Mutating a nanobody against a bacterial sigma 54 modulation protein

The starting design is a 123-residue nanobody (VHH), modelled lying across the strands of its target, a bacterial sigma 54 modulation protein / S30EA ribosomal protein. Every structure here, and every gain, loss or lack of change in binding, is computed rather than measured.

Target sequence: MQIQVNTDDNISGRETLVARVQEDVEQGLARFAQQVTRIEVHLSDENAAKPGDSDKRCLMEARPSGQKPVAVTHMAATLPEAWAGAIKKLRALLDTQLGKLNEKKGAESIRDNDLR

Starting nanobody: QVQLVESGGGLAKPGGSLRLSCVATGTFYYIPLMGWYRQAPGKDRELVAEILIDGRTNYADSVKGRFTISRDDAKNAVYLQMSDLKSEDTAVYYCNIIATVRRGGKPVLASYWGQGTRVTVSS

In silico complex, binder last:
């Protein structure tokens, strides 16, 4: 799983920040590693002049194999909280999207197997 | 690399309507997130509405039921239909996108902002 992280110019400490994001994403989305080869992350500080507000944003995008890209956003008071919330949202979204097609239970539910 | 052109702002009376438009031009692969922010004099910039590439939307509580965001990916455009306008909606409205662009031979997410379009609601 490849994880690319970009930030707005007003965010400091990017090298350490990127490593932390990559580690948290790898842990939080590990079970999707066979279906998702790449995660894109964008971090921004929407009000850098006034720290402490819920103005940090994380956009996180996944491209599951054979599926349309999916993306989530999360805003929080700190960057770690923003990407943690985005990981949680993306995990739930991927569970729903890939759970319907997941290899653990076959391709369909036992009640609804009518694909053309 | 990417430029945003906003239009549709102006003067409205309370209860009136305006439609904002924003078109993205330049070099990019696609746009996962499009949105509108606003900044009233003396206030911080706040999210008004955003729309993800799969059509899911988020709205500020203050505009729910009055404003509708939409996107047209064939035109790389995002729209904000504003109805039942109130004096507190007076602000400069900014288009914001997060686009996938090429940097160093790799696709990466980058944020871009428009110059803003002014909306004034007054009796």
């Amino acid at each position: 799983m490849q994880i690319q992280v970009n930030t707005d110019d007003n965010i400091s400490g990017r090298e350490t920040l990127v490593a932390r994001v990559q580690e948290d994403v790898e842990q939080g989305l590990a079970r999707f590693a066979q279906q998702v080869t790449r995660i894109e992350v964008h971090l921004s500080d929407e009000n850098a002049a006034k720290p402490g507000d819920s103005d940090k944003r994380c956009l996180m995008e996944a491209r599951p194999s054979g599926q349309k890209p999916v993306a989530v956003t999360h805003m929080a008071a700190t960057l770690p909280e923003a990407w943690a919330g985005a990981i949680k949202k993306l995990r739930a979204l991927l569970d729903t999207q890939l759970g319907k097609l997941n290899e653990k239970k076959g391709a369909e539910s036992i009640r609804d197997n009518d694909l053309r | 690399q990417v430029q945003l052109v906003e239009s549709g702002g102006g003067l409205a009376k309370p209860g009136g309507s305006l439609r904002l438009s924003c078109v993205a031009t330049g070099t990019f692969y696609y746009i996962p997130l499009m949105g509108w922010y606003r900044q009233a004099p003396g206030k911080d910039r706040e999210l008004v509405a955003e729309i993800l590439i799969d059509g899911r939307t988020n709205y500020a509580d203050s505009v729910k039921g009055r404003f509708t965001i939409s996107r047209d990916d064939a035109k790389n455009a995002v729209y904000l239909q504003m109805s039942d306008l109130k004096s507190e909606d007076t602000a400069v409205y900014y288009c914001n996108i997060i686009a996938t662009v090429r940097r160093g031979g790799k696709p990466v997410l980058a944020s871009y902002w428009g110059q803003g379009t002014r909306v004034t609601v007054s009796s």

Residues are numbered sequentially along each chain, not by an antibody scheme. From CDR3, I98 and L109 rest on target H42 and L59, V108 lies against target N6, and N96 hydrogen-bonds to target R57. From CDR1, Y30 hydrogen-bonds to target E61 and R63, while L33 covers target L59 and T73. CDR2 sets E50 against target T73, and L52 and R56 against target A71. Framework Y37 reaches target R57, and framework D44 forms a salt bridge with target K50.

Each variant is made from, and compared with, the best design so far, called the incumbent. All mutations are in the binder.

Q: Predict the outcome of N96->D/A110->N on complex formation with the target.

A: Complex formation is predicted to be disfavoured. In the incumbent, N96 hydrogen-bonds to target R57 and A110 grazes target H42. Aspartate might seem a natural partner for arginine, but the variant cannot be placed reliably, and neither mutation can be blamed alone.

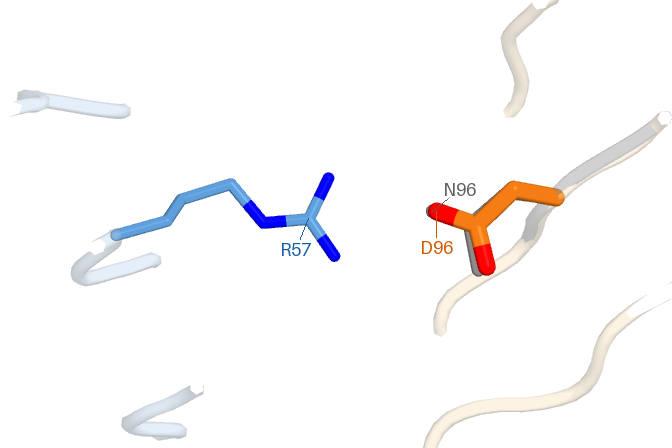
N96->D near target R57, laid onto the incumbent's pose, with the old side chain grey, the new one orange and the target residue blue. Only one of the repeated predictions is pictured each time, with dashes for its possible hydrogen bonds; the text counts only contacts that most of the models share.

Q: True or false: compared with the incumbent, I98->V changes binding very little.

A: True, by prediction. The shorter valine keeps target L59 but loses target H42, and binder L109 slips off target V41 and L59. This much trimming appears tolerable, but I98 stays.

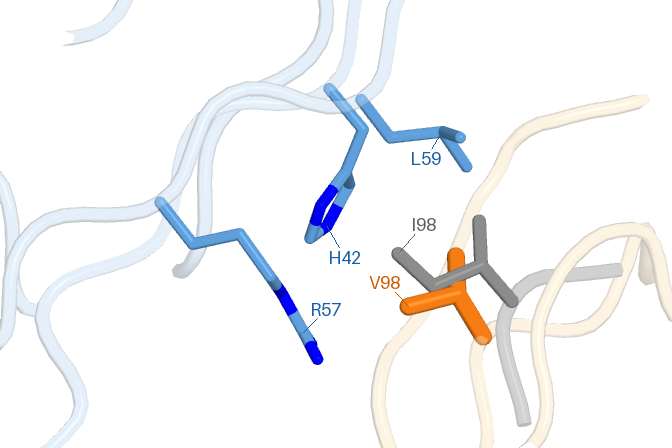
I98->V with target H42, R57 and L59.

Q: What consequence does T100->Y have for binding to the target?

A: Predicted binding becomes stronger. In CDR3, T100 hardly reaches target E61, whereas tyrosine lies against target E40 and E61 and hydrogen-bonds to the latter. Its reach and hydroxyl probably outweigh the packing lost between binder Y30 and target R63, and between binder L109 and target V41. This variant becomes the incumbent.

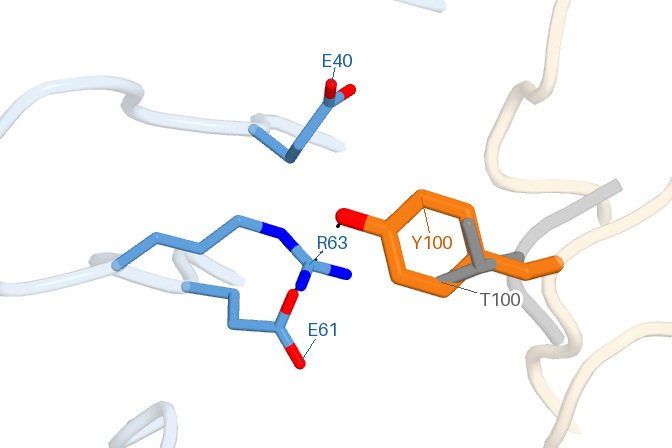
T100->Y with target E40, E61 and R63.

Q: Predict the outcome of L109->K on complex formation.

A: It is predicted to be strongly disfavoured. L109 sits against target E40, H42 and L59, and with lysine no dependable binding arrangement emerges. Despite the nearby glutamate, this spot seems to suit a nonpolar side chain.

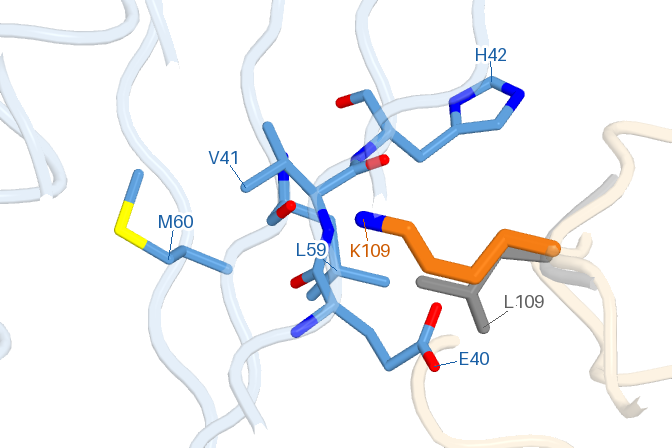
L109->K laid onto the incumbent's pose, with target E40, H42 and L59.

Q: True or false: S111->K makes little difference to binding.

A: True, as modelled. S111 in CDR3 only skims the target, while lysine forms salt bridges with target D8 and E46 and a hydrogen bond to target S44. Among other shifts, binder L33 and E50 lose contacts with target T73, which may cancel the gain. The mutation is not kept.

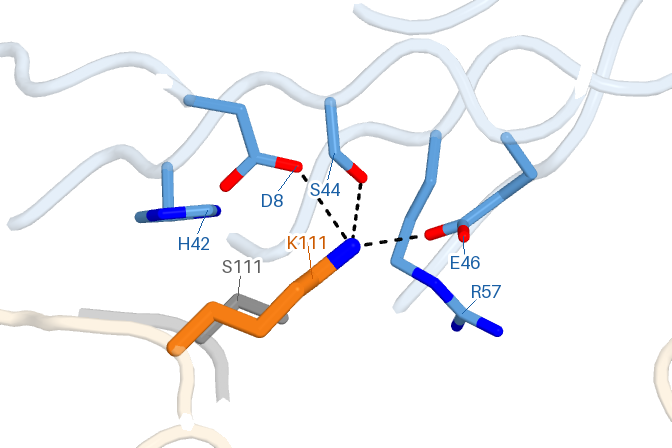
S111->K with target D8, H42, S44 and E46.

Q: What consequence does I98->Y/L109->Y have for binding?

A: Binding is predicted to become much weaker. Both original residues lie on target H42 and L59, and the variant has no trustworthy placement. The aromatic rings may crowd this shared patch, though their effects cannot be separated.

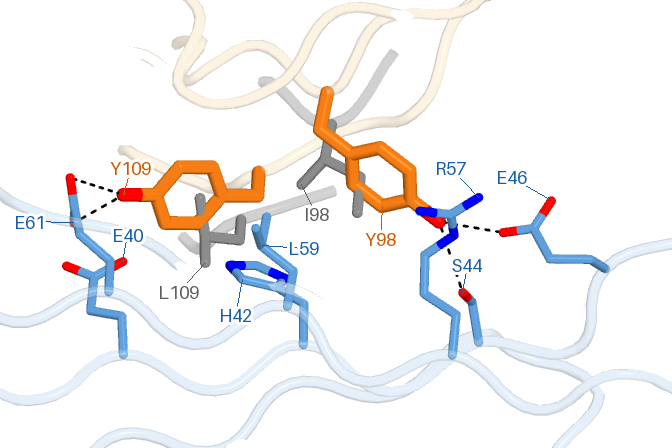
I98->Y/L109->Y with target E40, H42, R57 and L59.

Q: Predict the outcome of R56->N on complex formation.

A: Complex formation is predicted to be essentially unaffected. R56 hydrogen-bonds to the backbone of target A71, while asparagine makes no lasting contact, so that bond probably contributes little. The incumbent keeps R56.

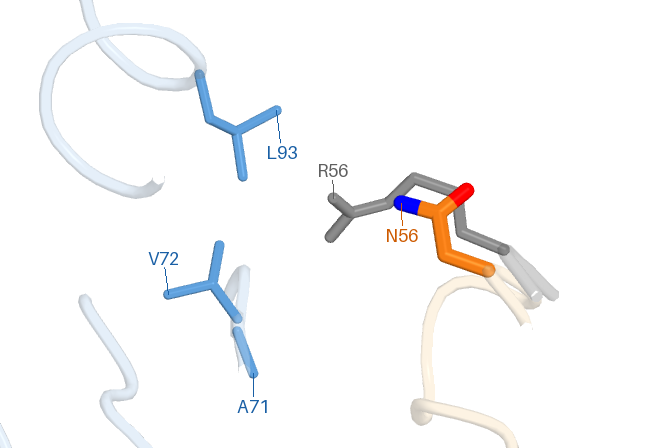
R56->N with target A71, V72 and L93.

Q: True or false: compared with the incumbent, L109->G changes binding very little.

A: False; predicted binding deteriorates sharply. Glycine has no side chain to cover target E40, H42 and L59, and the complex cannot be modelled with confidence. Together with the lysine result, this suggests that leucine's packing itself matters.

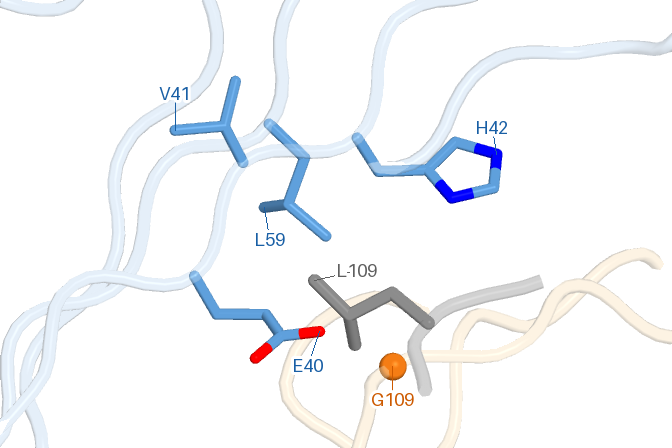
L109->G with target E40, V41, H42 and L59.

Q: What consequence does L33->I/E50->H have for binding?

A: Computed binding becomes much weaker. In the incumbent, L33 touches target R57, L59 and T73, and E50 hydrogen-bonds to that same threonine. Altered branching or a lost hydrogen bond could be responsible, but the variant gives no reliable structure to consult.

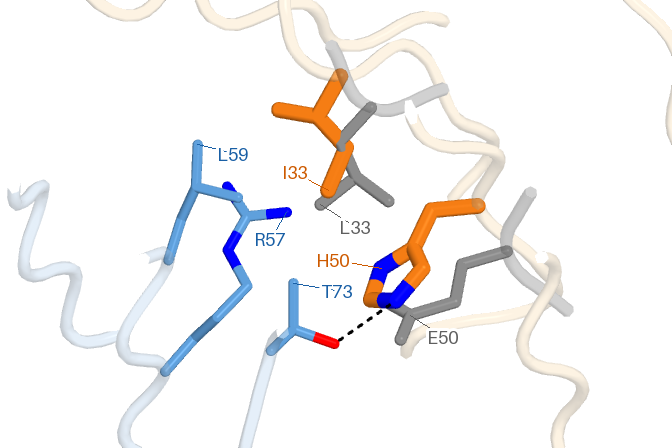
L33->I/E50->H with target R57, L59 and T73.

Q: Predict the outcome of L52->R/S111->D on complex formation.

A: It is predicted to be heavily disfavoured. L52 rests on target A71, and S111 brushes target D8, H42 and R57. The variant's placement is uncertain; a charge against the alanine, or an acid near the target's aspartate, could each be costly.

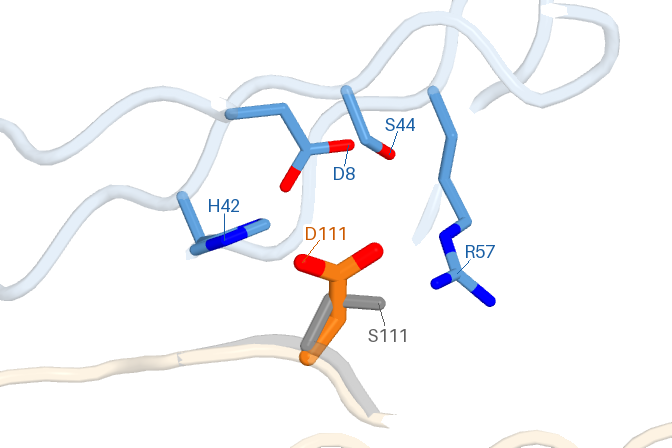
S111->D laid onto the incumbent's pose, with target D8, H42, S44 and R57.

Q: True or false: E50->Y leaves binding much as it is.

A: False; modelled binding deteriorates. Tyrosine still touches target T73 but loses glutamate's hydrogen bond to it. Binder L52 also leaves target A71, and binder Y100 loses its hydrogen bond to target E61, although binder Y37 gains one to target E46. The ring may be nudging the interface out of place.

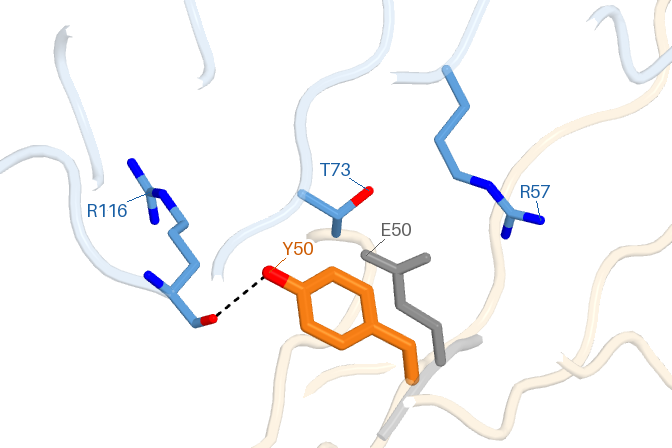
E50->Y with target R57, T73 and R116.

Q: What consequence does K106->L have for binding?

A: Almost none is predicted. K106 in CDR3 only grazes target Q4, and leucine finds no stable partner, suggesting a peripheral position. K106 stays.

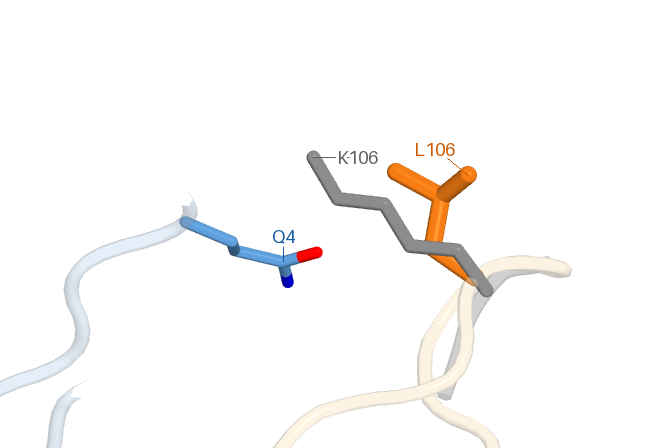
K106->L with target Q4.

Q: Predict the outcome of Y100->R/V108->T on complex formation.

A: Complex formation is predicted to be favoured. Arginine trades tyrosine's packing and hydrogen bond for a salt bridge with target E40, despite approaching the positive target residues R38 and R63. Threonine replaces valine's packing against target N6 with a hydrogen bond. Either polar pairing could explain the gain, and both mutations enter the incumbent.

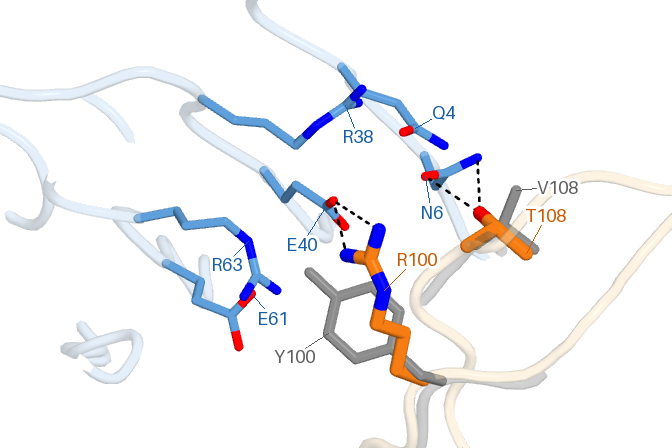
Y100->R/V108->T with target N6, R38, E40, E61 and R63.

Q: True or false: compared with the incumbent, P32->Y changes binding very little.

A: False; predicted binding deteriorates greatly. P32 scarcely meets the target, whereas tyrosine lies against target L59, E61 and A71. However, binder Y30 loses its hold on target E61, and binder L33 leaves target R57. Proline may shape CDR1 so that its neighbours can engage, or the ring may simply displace them.

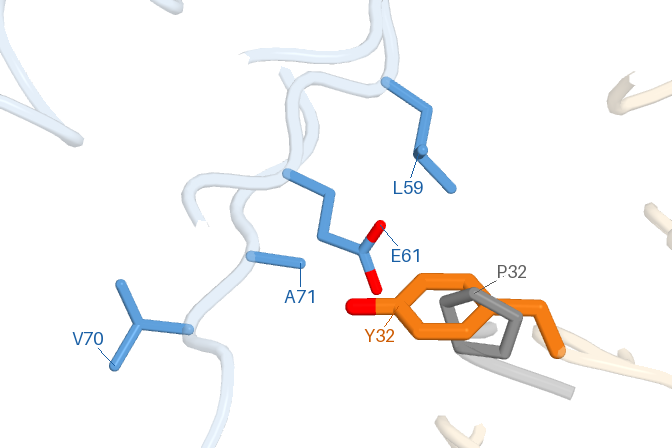
P32->Y with target L59, E61, V70 and A71.

Q: What consequence does L52->W have for binding?

A: Binding is expected to become far weaker. Leucine fits against target A71, while the tryptophan variant finds no convincing fit. Since both are hydrophobic, size or shape is the likely problem.

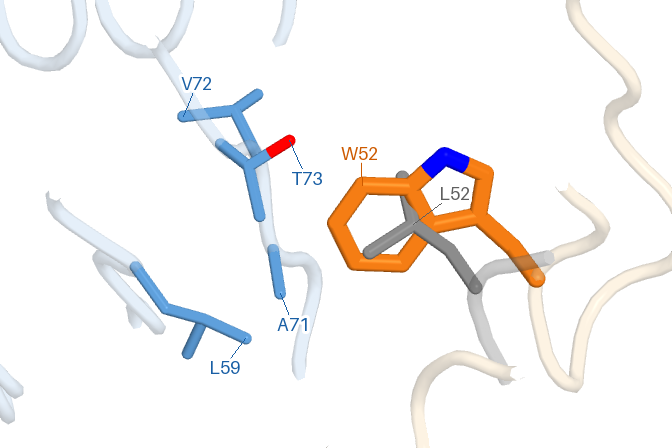
L52->W with target L59, A71, V72 and T73.

Q: Predict the outcome of R56->E/L109->R on complex formation.

A: It is predicted to be strongly disfavoured. In the incumbent, R56 contacts target A71 and L93, and L109 lies on target E40 and H42; the variant's contacts cannot be trusted. Earlier single mutations make the loss of leucine the likelier cause, but the charge reversal may contribute.

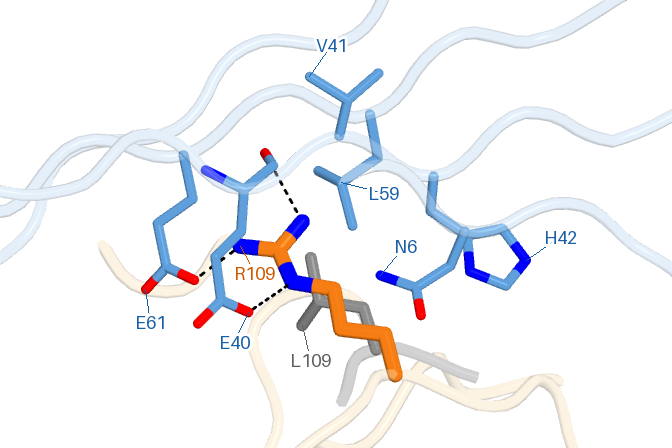
L109->R with target N6, E40, H42 and L59.

Q: True or false: A110->Y makes little difference to binding.

A: False; predicted binding improves. Alanine grazes target H42 and tyrosine only brushes target N6 and H42, so direct contacts do not explain the gain. The effect may be indirect: the backbone of binder L109 now hydrogen-bonds to target N6, binder T108 switches from hydrogen bonding to packing there, and framework R45 gains a salt bridge with target E46. Binder R100 is also no longer close to target R63. The mutation is kept.

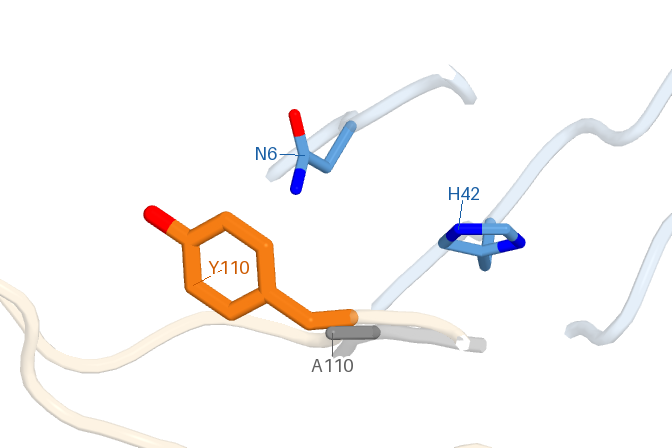
A110->Y with target N6 and H42.

The best design overall carries T100->R/V108->T/A110->Y. It is predicted to bind far better than the start, with moderate confidence in the modelled interface.

Final nanobody: QVQLVESGGGLAKPGGSLRLSCVATGTFYYIPLMGWYRQAPGKDRELVAEILIDGRTNYADSVKGRFTISRDDAKNAVYLQMSDLKSEDTAVYYCNIIARVRRGGKPTLYSYWGQGTRVTVSS

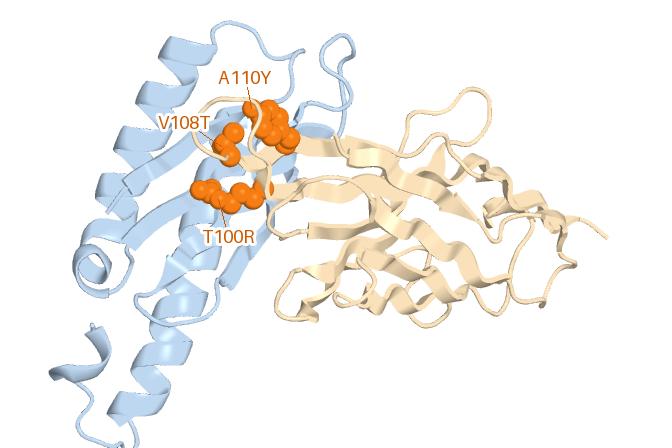
The final complex, with the target pale blue, the binder pale orange and the side chains that differ from the start as orange spheres.

The predictions favour a binder that covers the target's strands with medium-sized aliphatic side chains: L109 on target E40 and H42, I98 and L33 around target R57 and L59, and L52 on target A71. Valine is tolerated at binder position 98. Polar partners surround this core, with binder Y30 at target E61, binder E50 at target T73, and binder Y37 and N96 at target R57.

The predicted gains come from mutations in CDR3. They favour a long side chain at position 100 that can bond with target E40 or E61, threonine at 108 (tested only alongside R100), and tyrosine at 110. The single mutations at binder positions 56, 106 and 111 matter little, even when they add salt bridges. The changes to avoid in the binder are replacing L109, enlarging L52, and putting tyrosine at 32 or 50, where the ring touches the target but neighbouring contacts are lost.